User: A lysine that can pair with two acidic side chains sits in this site on a DUF4773 domain-containing protein from Cerambycidae.

The target is: MNTGKAGQRTSSRYITFNGCRCNGLQCDCCVGIDLANSPHHEVCLIIQIIPNEVTLKGTIRLDGNDIYTGQLDPSVAPVCLPPLPSVCLAINHVDLQKRQACTKLTFVVFTLVKFPCIGQQNGQLVVEANTYV

The starting nanobody is: QVQLQESGGGLVQAGGSLRLSCAASERTLSTYDVGWFRQAPGREREFLAQINWSGSNTYYAESVKDRTTISRDNAKNTVYLEMNNLNADDTGIYFCAAEGPFPSYSSSGYDYWGQGTQVTVSS

Predicted starting complex, target first:
């Protein structure tokens, strides 16, 4: 299990990044959100390989409830959190042939946290080592 | 590294339009979200518009959204900002900025910034 190090800390006074954890065909990346004048929320992005499909499935779980499920592709719009409509999960990059997805949490247009990219190795999802550009 | 260069600034009459370009010289912008900002002297930098890496999503600051269009042409490696009905408050230095998909040590937003282009609106 690649704890904490996969997420590169990126916590701020409003955001606690709890890392990404991959097991087999699934990875979960979770953050705690504590914006001013708002209750605490936890949001998790769940990325899955669907056997015999080229695509990746993404699920957004807010406070334990799935609020979005869909295929990850370049056309997917950001999904904003209903209790925090300015806070959204967005795709930074997706490459379906590599089964690679890179996502982020935003406040309006400002990035709050970039999740590590998730990719495939030997048929399983892994947290990728990042290359800065 | 990504090196960004703005162009298309200059003197514009009130009520006129501008079209700014943001081009990258070394790397493709096709995996980058790109934003436009402006700054008047003595004021904080103001966000204007953003287009995401695939071009499928745009966002505009409320103060300018009725007269502003951001677009991208990945074949030309360029992002454009068009703004109509200019007034004196639009005078300032306009910057483009790019954010890549991978985390960085300072990743709270845009990683690369152009040097800016001056736009001056006269009455």
């Amino acid at each position: 299990m690649n704890t904490g190090k996969a997420g590169q800390r990126t916590s701020s006074r409003y955001i606690t990044f709890n890392g990404c954890r991959c097991n087999g065909l699934q990875c979960d990346c979770c953050v705690g959100i504590d914006l001013a004048n708002s209750p605490h929320h936890e949001v998790c992005l769940i990325i899955q390989i669907i056997p015999n499909e080229v695509t990746l499935k993404g699920t957004i779980r807010l406070d334990g409830n799935d609020i979005y499920t869909g295929q990850l592709d370049p056309s997917v719009a950001p999904v904003c959190l209903p209790p925090l409509p300015s806070v959204c999960l967005a795709i930074n990059h997706v490459d379906l042939q590599k089964r690679q997805a890179c996502t982020k949490l935003t406040f309006v247009v400002f990035t709050l946290v970039k999740f590590p990219c998730i990719g495939q190795q030997n048929g399983q999802l892994v947290v990728e080592a990042n290359t800065y550009v | 590294q990504v090196q960004l260069q703005e162009s298309g600034g200059g003197l514009v009459q009130a009520g006129g339009s501008l079209r700014l370009s943001c081009a990258a010289s070394e790397r493709t912008l096709s995996t980058y979200d790109v934003g436009w900002f402006r700054q008047a002297p003595g004021r904080e930098r103001e966000f204007l518009a953003q287009i995401n890496w695939s071009g499928s999503n745009t966002y505009y600051a409320e103060s300018v959204k009725d007269r502003t269009t951001i677009s991208r042409d990945n074949a030309k490696n360029t992002v454009y900002l068009e703004m109509n009905n200019l007034n004196a408050d639009d005078t300032g230095i306009y910057f483009c900025a790019a954010e890549g998909p991978f985390p960085s040590y300072s990743s709270s937003g845009y990683d690369y910034w152009g040097q800016g282009t001056q736009v001056t609106v006269s009455s």

How do they meet?

Expert: The structures and binding effects here are all computed, not measured. With each chain numbered sequentially, that lysine is the target's Lys114, paired with the binder's Glu99 and Asp111. The binder's CDR2 lies against a largely nonpolar surface nearby.

User: What does Y105D/Y110V do?

Expert: Predicted binding is greatly reduced, and no reliable pose emerges. These CDR3 tyrosines only graze the target's Arg9 and Val109, so their contacts don't explain the loss.

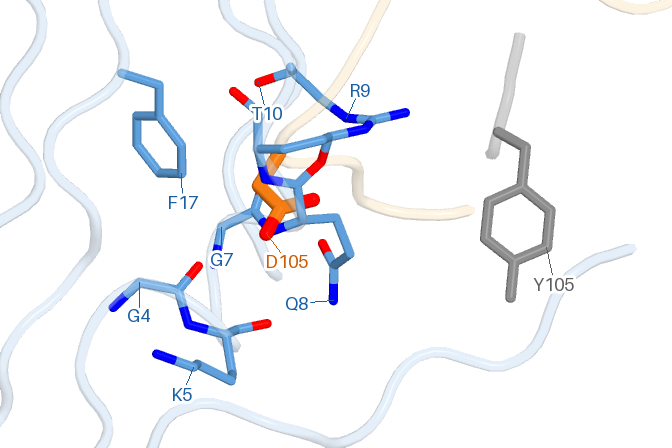
Y105D overlaid on the parent's pose near the target's Arg9 and Thr10, with the old side chain gray, the new one orange and target residues blue. Dashes in these pictures mark polar contacts in a single prediction; the discussion ignores those that don't recur across predictions.

User: And N57G/Y112F?

Expert: This candidate scores far below the parent, with no dependable pose. In the parent, CDR2's Asn57 rests on the target's Ala77 and Pro78, while CDR3's Tyr112 brushes its Val133. Glycine may lose that packing and loosen the loop.

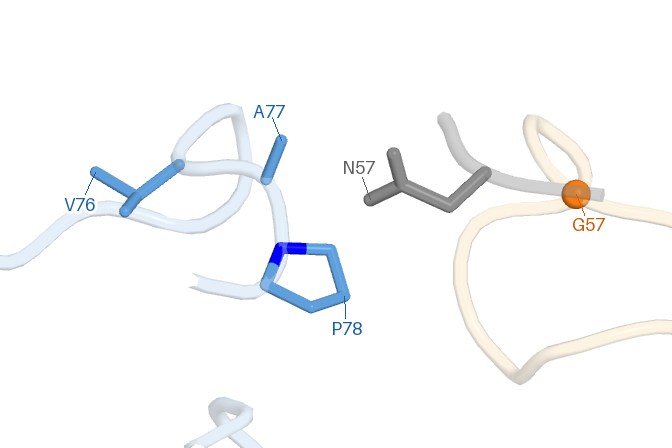
N57G beside the target's Val76, Ala77 and Pro78.

User: What about S56N/F102V/G109P?

Expert: Predicted binding is reduced and the pose is uncertain. The binder's Ser56 and Gly109 make only glancing contact, whereas its Phe102 in CDR3 lies against the target's Cys102 and Cys117. Valine shortens that reach and proline restricts the backbone, but no one mutation can be blamed.

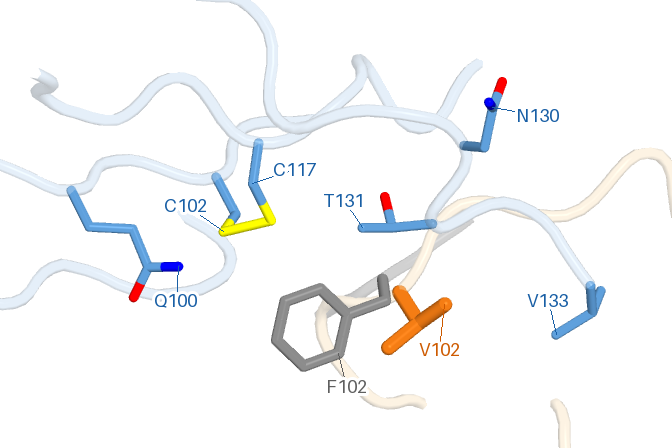
F102V near the target's Cys102 and Cys117.

User: How does D33R/E99N fare?

Expert: It scores far below the parent and has no credible pose. The parent's Asp33 in CDR1 and Glu99 in CDR3 both form salt bridges with the target's Lys104, and Glu99 also reaches its Lys114. Removing both acids and adding a positive charge probably turns attraction into repulsion.

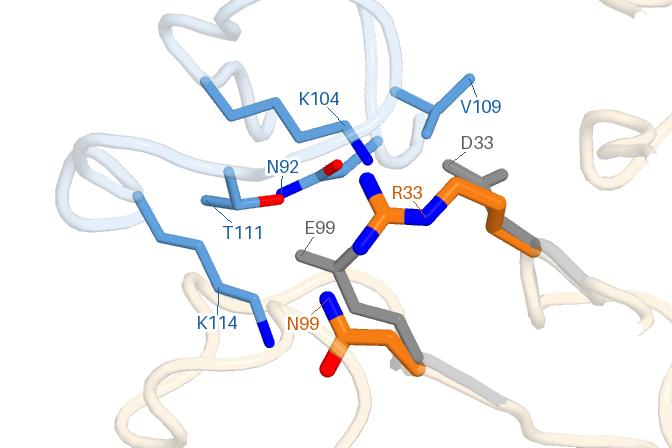
D33R/E99N overlaid on the parent's pose near the target's Lys104 and Lys114.

User: And Q50F?

Expert: Predicted binding is improved, making this the new parent. Both side chains at this CDR2 position touch the target's Val109, but a nonpolar ring likely suits valine better than an amide does. Elsewhere, the binder's Pro101 gains contact with the target's Cys102, and its Asn57 leaves the target's Ala77.

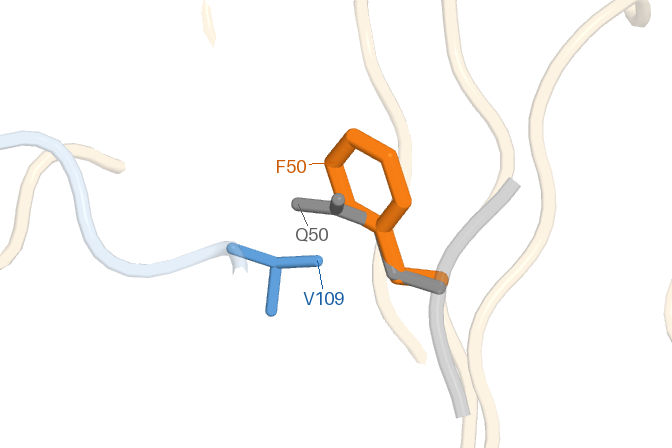
Q50F beside the target's Val109.

User: What happens with D33Q/P101V?

Expert: Predicted binding is sharply reduced, leaving no trustworthy pose. Glutamine cannot keep the salt bridge to the target's Lys104. Valine replaces a rigid CDR3 proline that nestles against the target's Asn92, His93 and Cys102, so either mutation could matter.

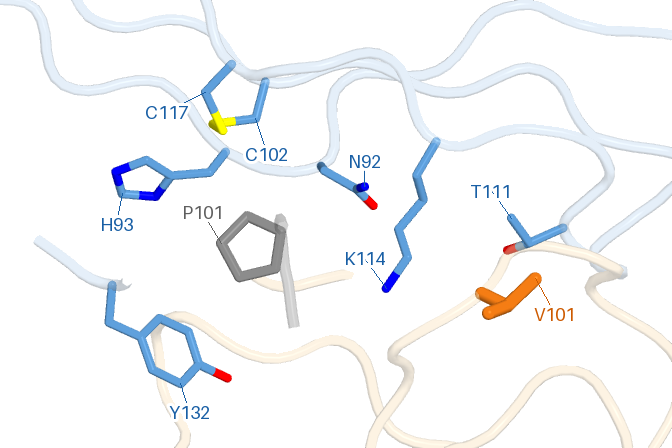
P101V overlaid on the parent's pose near the target's Asn92, His93 and Cys102.

User: What about D33Y alone?

Expert: It scores far below the parent, without a reliable pose. This isolates the binder's position 33: a bulky, neutral ring apparently cannot replace a small acid facing the target's Lys104.

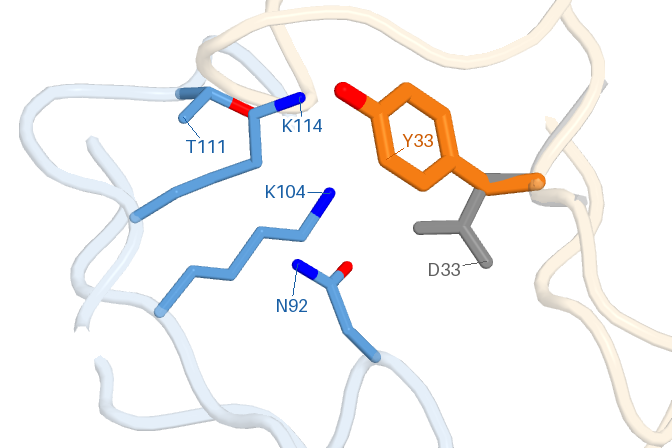
D33Y overlaid on the parent's pose near the target's Lys104.

User: And Y32F/F102L/D111L?

Expert: Predicted binding is greatly reduced, and the pose is unresolved. In the parent, CDR1's Tyr32 has no lasting contact, Phe102 touches the target's Cys117 and C-terminal residues, and Asp111 pairs with the target's Lys114. Losing that salt bridge is a plausible cause, though it isn't isolated.

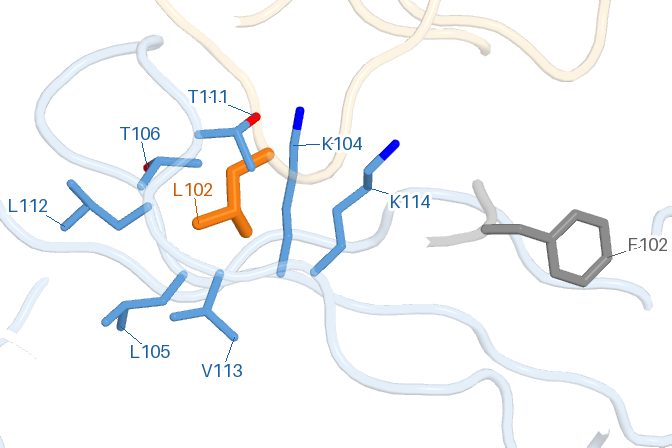
F102L overlaid on the parent's pose, with the target's Lys104, Thr111 and Lys114.

User: What does S104N/S108N do?

Expert: It scores above the parent and replaces it. In CDR3, Ser104 only skims the target's Lys114, whereas the longer Asn104 rests on its Tyr132. The binder's position 108 stays peripheral, and its Phe47 loses contact with the target's Val109. The new packing may help, but the mutations share the credit.

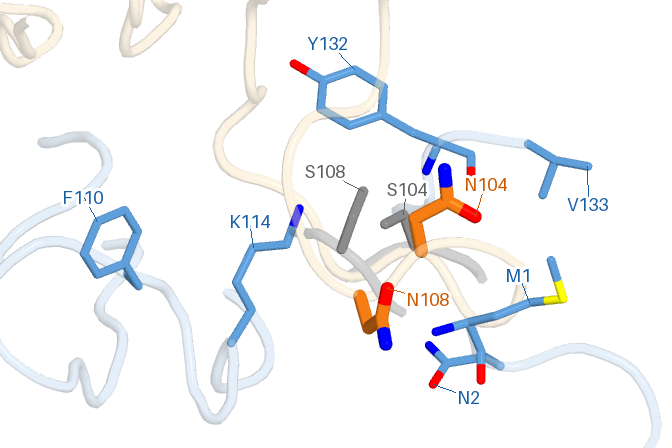
S104N/S108N near the target's Phe110, Lys114 and Tyr132.

User: How about F50Q/W53G/G100S?

Expert: Predicted binding is heavily reduced. The binder's Gln50 still touches the target's Val109, and Ser100 keeps the backbone hydrogen bond to its Lys114. CDR2's Trp53, however, covers the target's Pro74 and Ile91 through Val94 and hydrogen-bonds to the Ile91 backbone. Glycine does none of this, likely compounding the loss of the binder's Phe50.

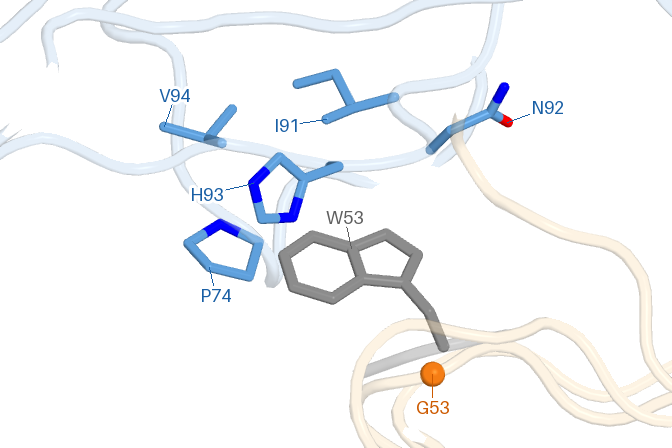
W53G beside the target's Pro74 and Ile91 through Val94.

User: And D33A/S56T/E99D?

Expert: This candidate scores below the parent. The binder's Thr56 keeps serine's hydrogen bond to the target's Pro74 backbone, and Asp99 still pairs with both target lysines. Ala33 gives up the salt bridge to the target's Lys104, the likeliest cost, although the binder's Trp53 also loses its hydrogen bond.

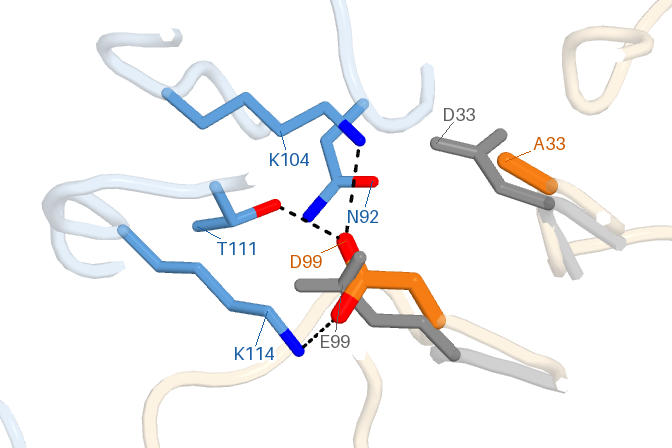
D33A/E99D near the target's Lys104, Thr111 and Lys114.

User: What about F102Q/Y105D?

Expert: Predicted binding is essentially unchanged, so the parent stays. The binder's Gln102 drops phenylalanine's contacts with the target's Cys102 and Thr131, but still touches its Cys117 and keeps the backbone hydrogen bond to its Lys114. Asp105 loses only a faint contact. Neither ring seems essential, which points to Y110V, or the combination, in the Y105D/Y110V result.

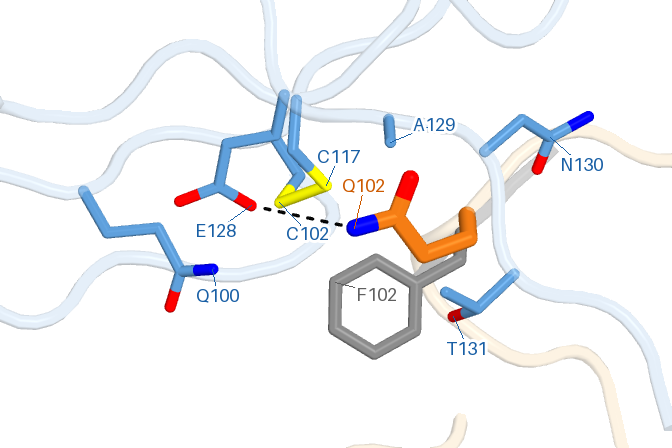
F102Q near the target's Cys102, Cys117 and Thr131.

User: How does S56Y/E99D/F102Q fare?

Expert: Predicted binding is improved, and this becomes the parent. In CDR2, Tyr56 trades serine's hydrogen bond for packing on the target's Pro74 and Ser75. The binder's Asp99 keeps both salt bridges, and Gln102 keeps its backbone bond while shedding phenylalanine's packing. The pose shifts, bringing framework Phe37 onto the target's Phe110 and CDR2's Asn57 into a hydrogen bond with its Val76 backbone. Tyrosine's broad face may help, but no mutation is isolated.

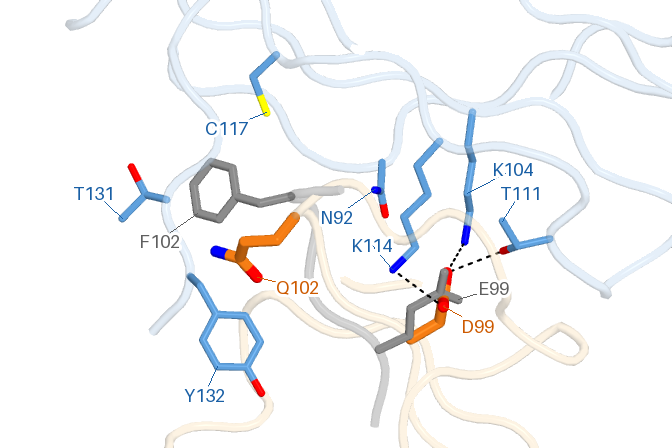
E99D/F102Q near the target's Lys104, Lys114 and Cys117.

User: And D33G/S54N/G100D?

Expert: It scores far below the parent, with no dependable pose. The salt bridge to the target's Lys104 is removed again. The mutations also replace the binder's Ser54, hydrogen-bonded to the target's Pro74 backbone, and Gly100, whose backbone bonds to the target's Asn92 and Lys114. Larger side chains may crowd both spots.

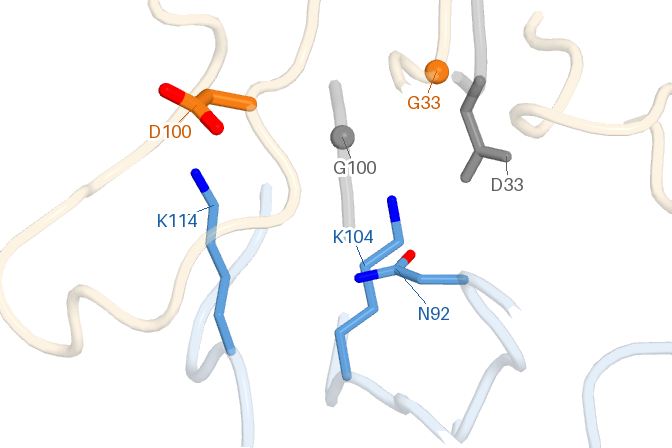
D33G/G100D overlaid on the parent's pose near the target's Asn92, Lys104 and Lys114.

User: What does S54L do?

Expert: Predicted binding is greatly reduced. Leucine at this CDR2 position still touches the target's Pro74 but lacks serine's hydrogen-bonding hydroxyl. The binder's neighboring Trp53 also loses its hold on the target's Pro74 and Ile91, suggesting that the small serine helps seat it.

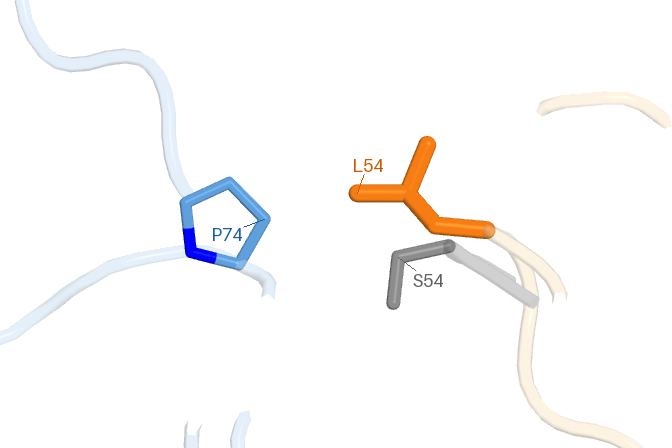
S54L beside the target's Pro74.

User: And T31Q?

Expert: Predicted binding is about unchanged, and the parent is kept. Both side chains at this CDR1 position merely skim the target's Asn92 and His93, and glutamine adds only a light touch on its Tyr132.

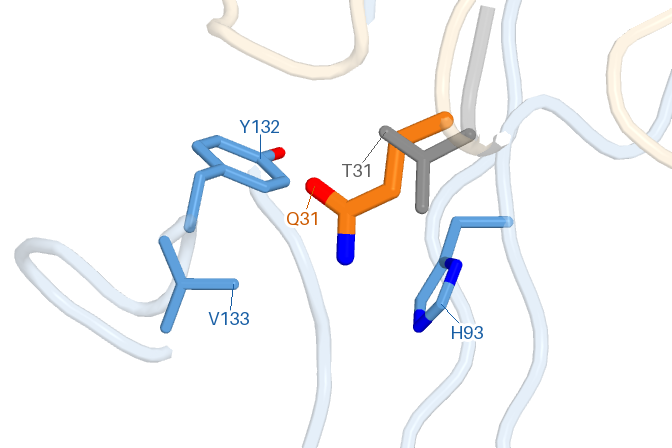
T31Q near the target's His93, Tyr132 and Val133.

User: Which design is best overall?

Expert: The one carrying Q50F/S56Y/E99D/F102Q/S104N/S108N scores far above the start, with a confidently predicted interface.

Its sequence is: QVQLQESGGGLVQAGGSLRLSCAASERTLSTYDVGWFRQAPGREREFLAFINWSGYNTYYAESVKDRTTISRDNAKNTVYLEMNNLNADDTGIYFCAADGPQPNYSSNGYDYWGQGTQVTVSS

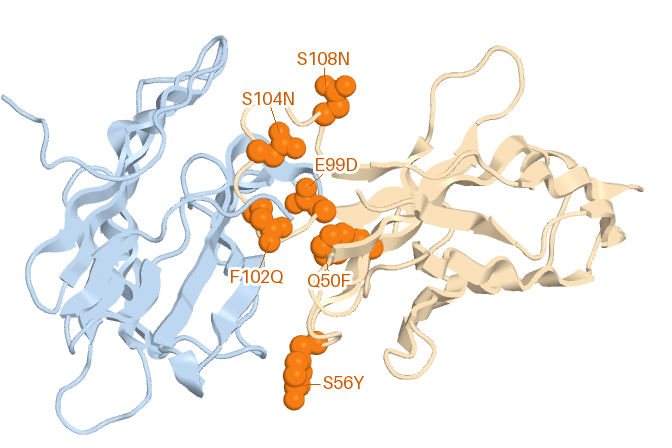
The final complex, with the target pale blue, the binder pale orange and side chains that differ from the start as orange spheres.

User: What does this target want from a binder?

Expert: The predictions favor acids at binder positions 33, 99 and 111, facing the target's Lys104 and Lys114, with either acid able to form the salt bridges at 99. They also favor aromatic packing: the binder's Phe50 on the target's Val109, Trp53 across its Pro74 and Ile91 through Val94, and possibly Tyr56 on its Pro74 and Ser75. Binder position 54 suits a small hydrogen-bond donor, while 31, 102 and 105 appear more tolerant.

The predictions argue against removing the binder's Asp33 or putting leucine at 54. On less direct evidence, they also disfavor stripping away Trp53, neutralizing the other acids, or disturbing the binder's Asn57, Gly100, Pro101 and Tyr110.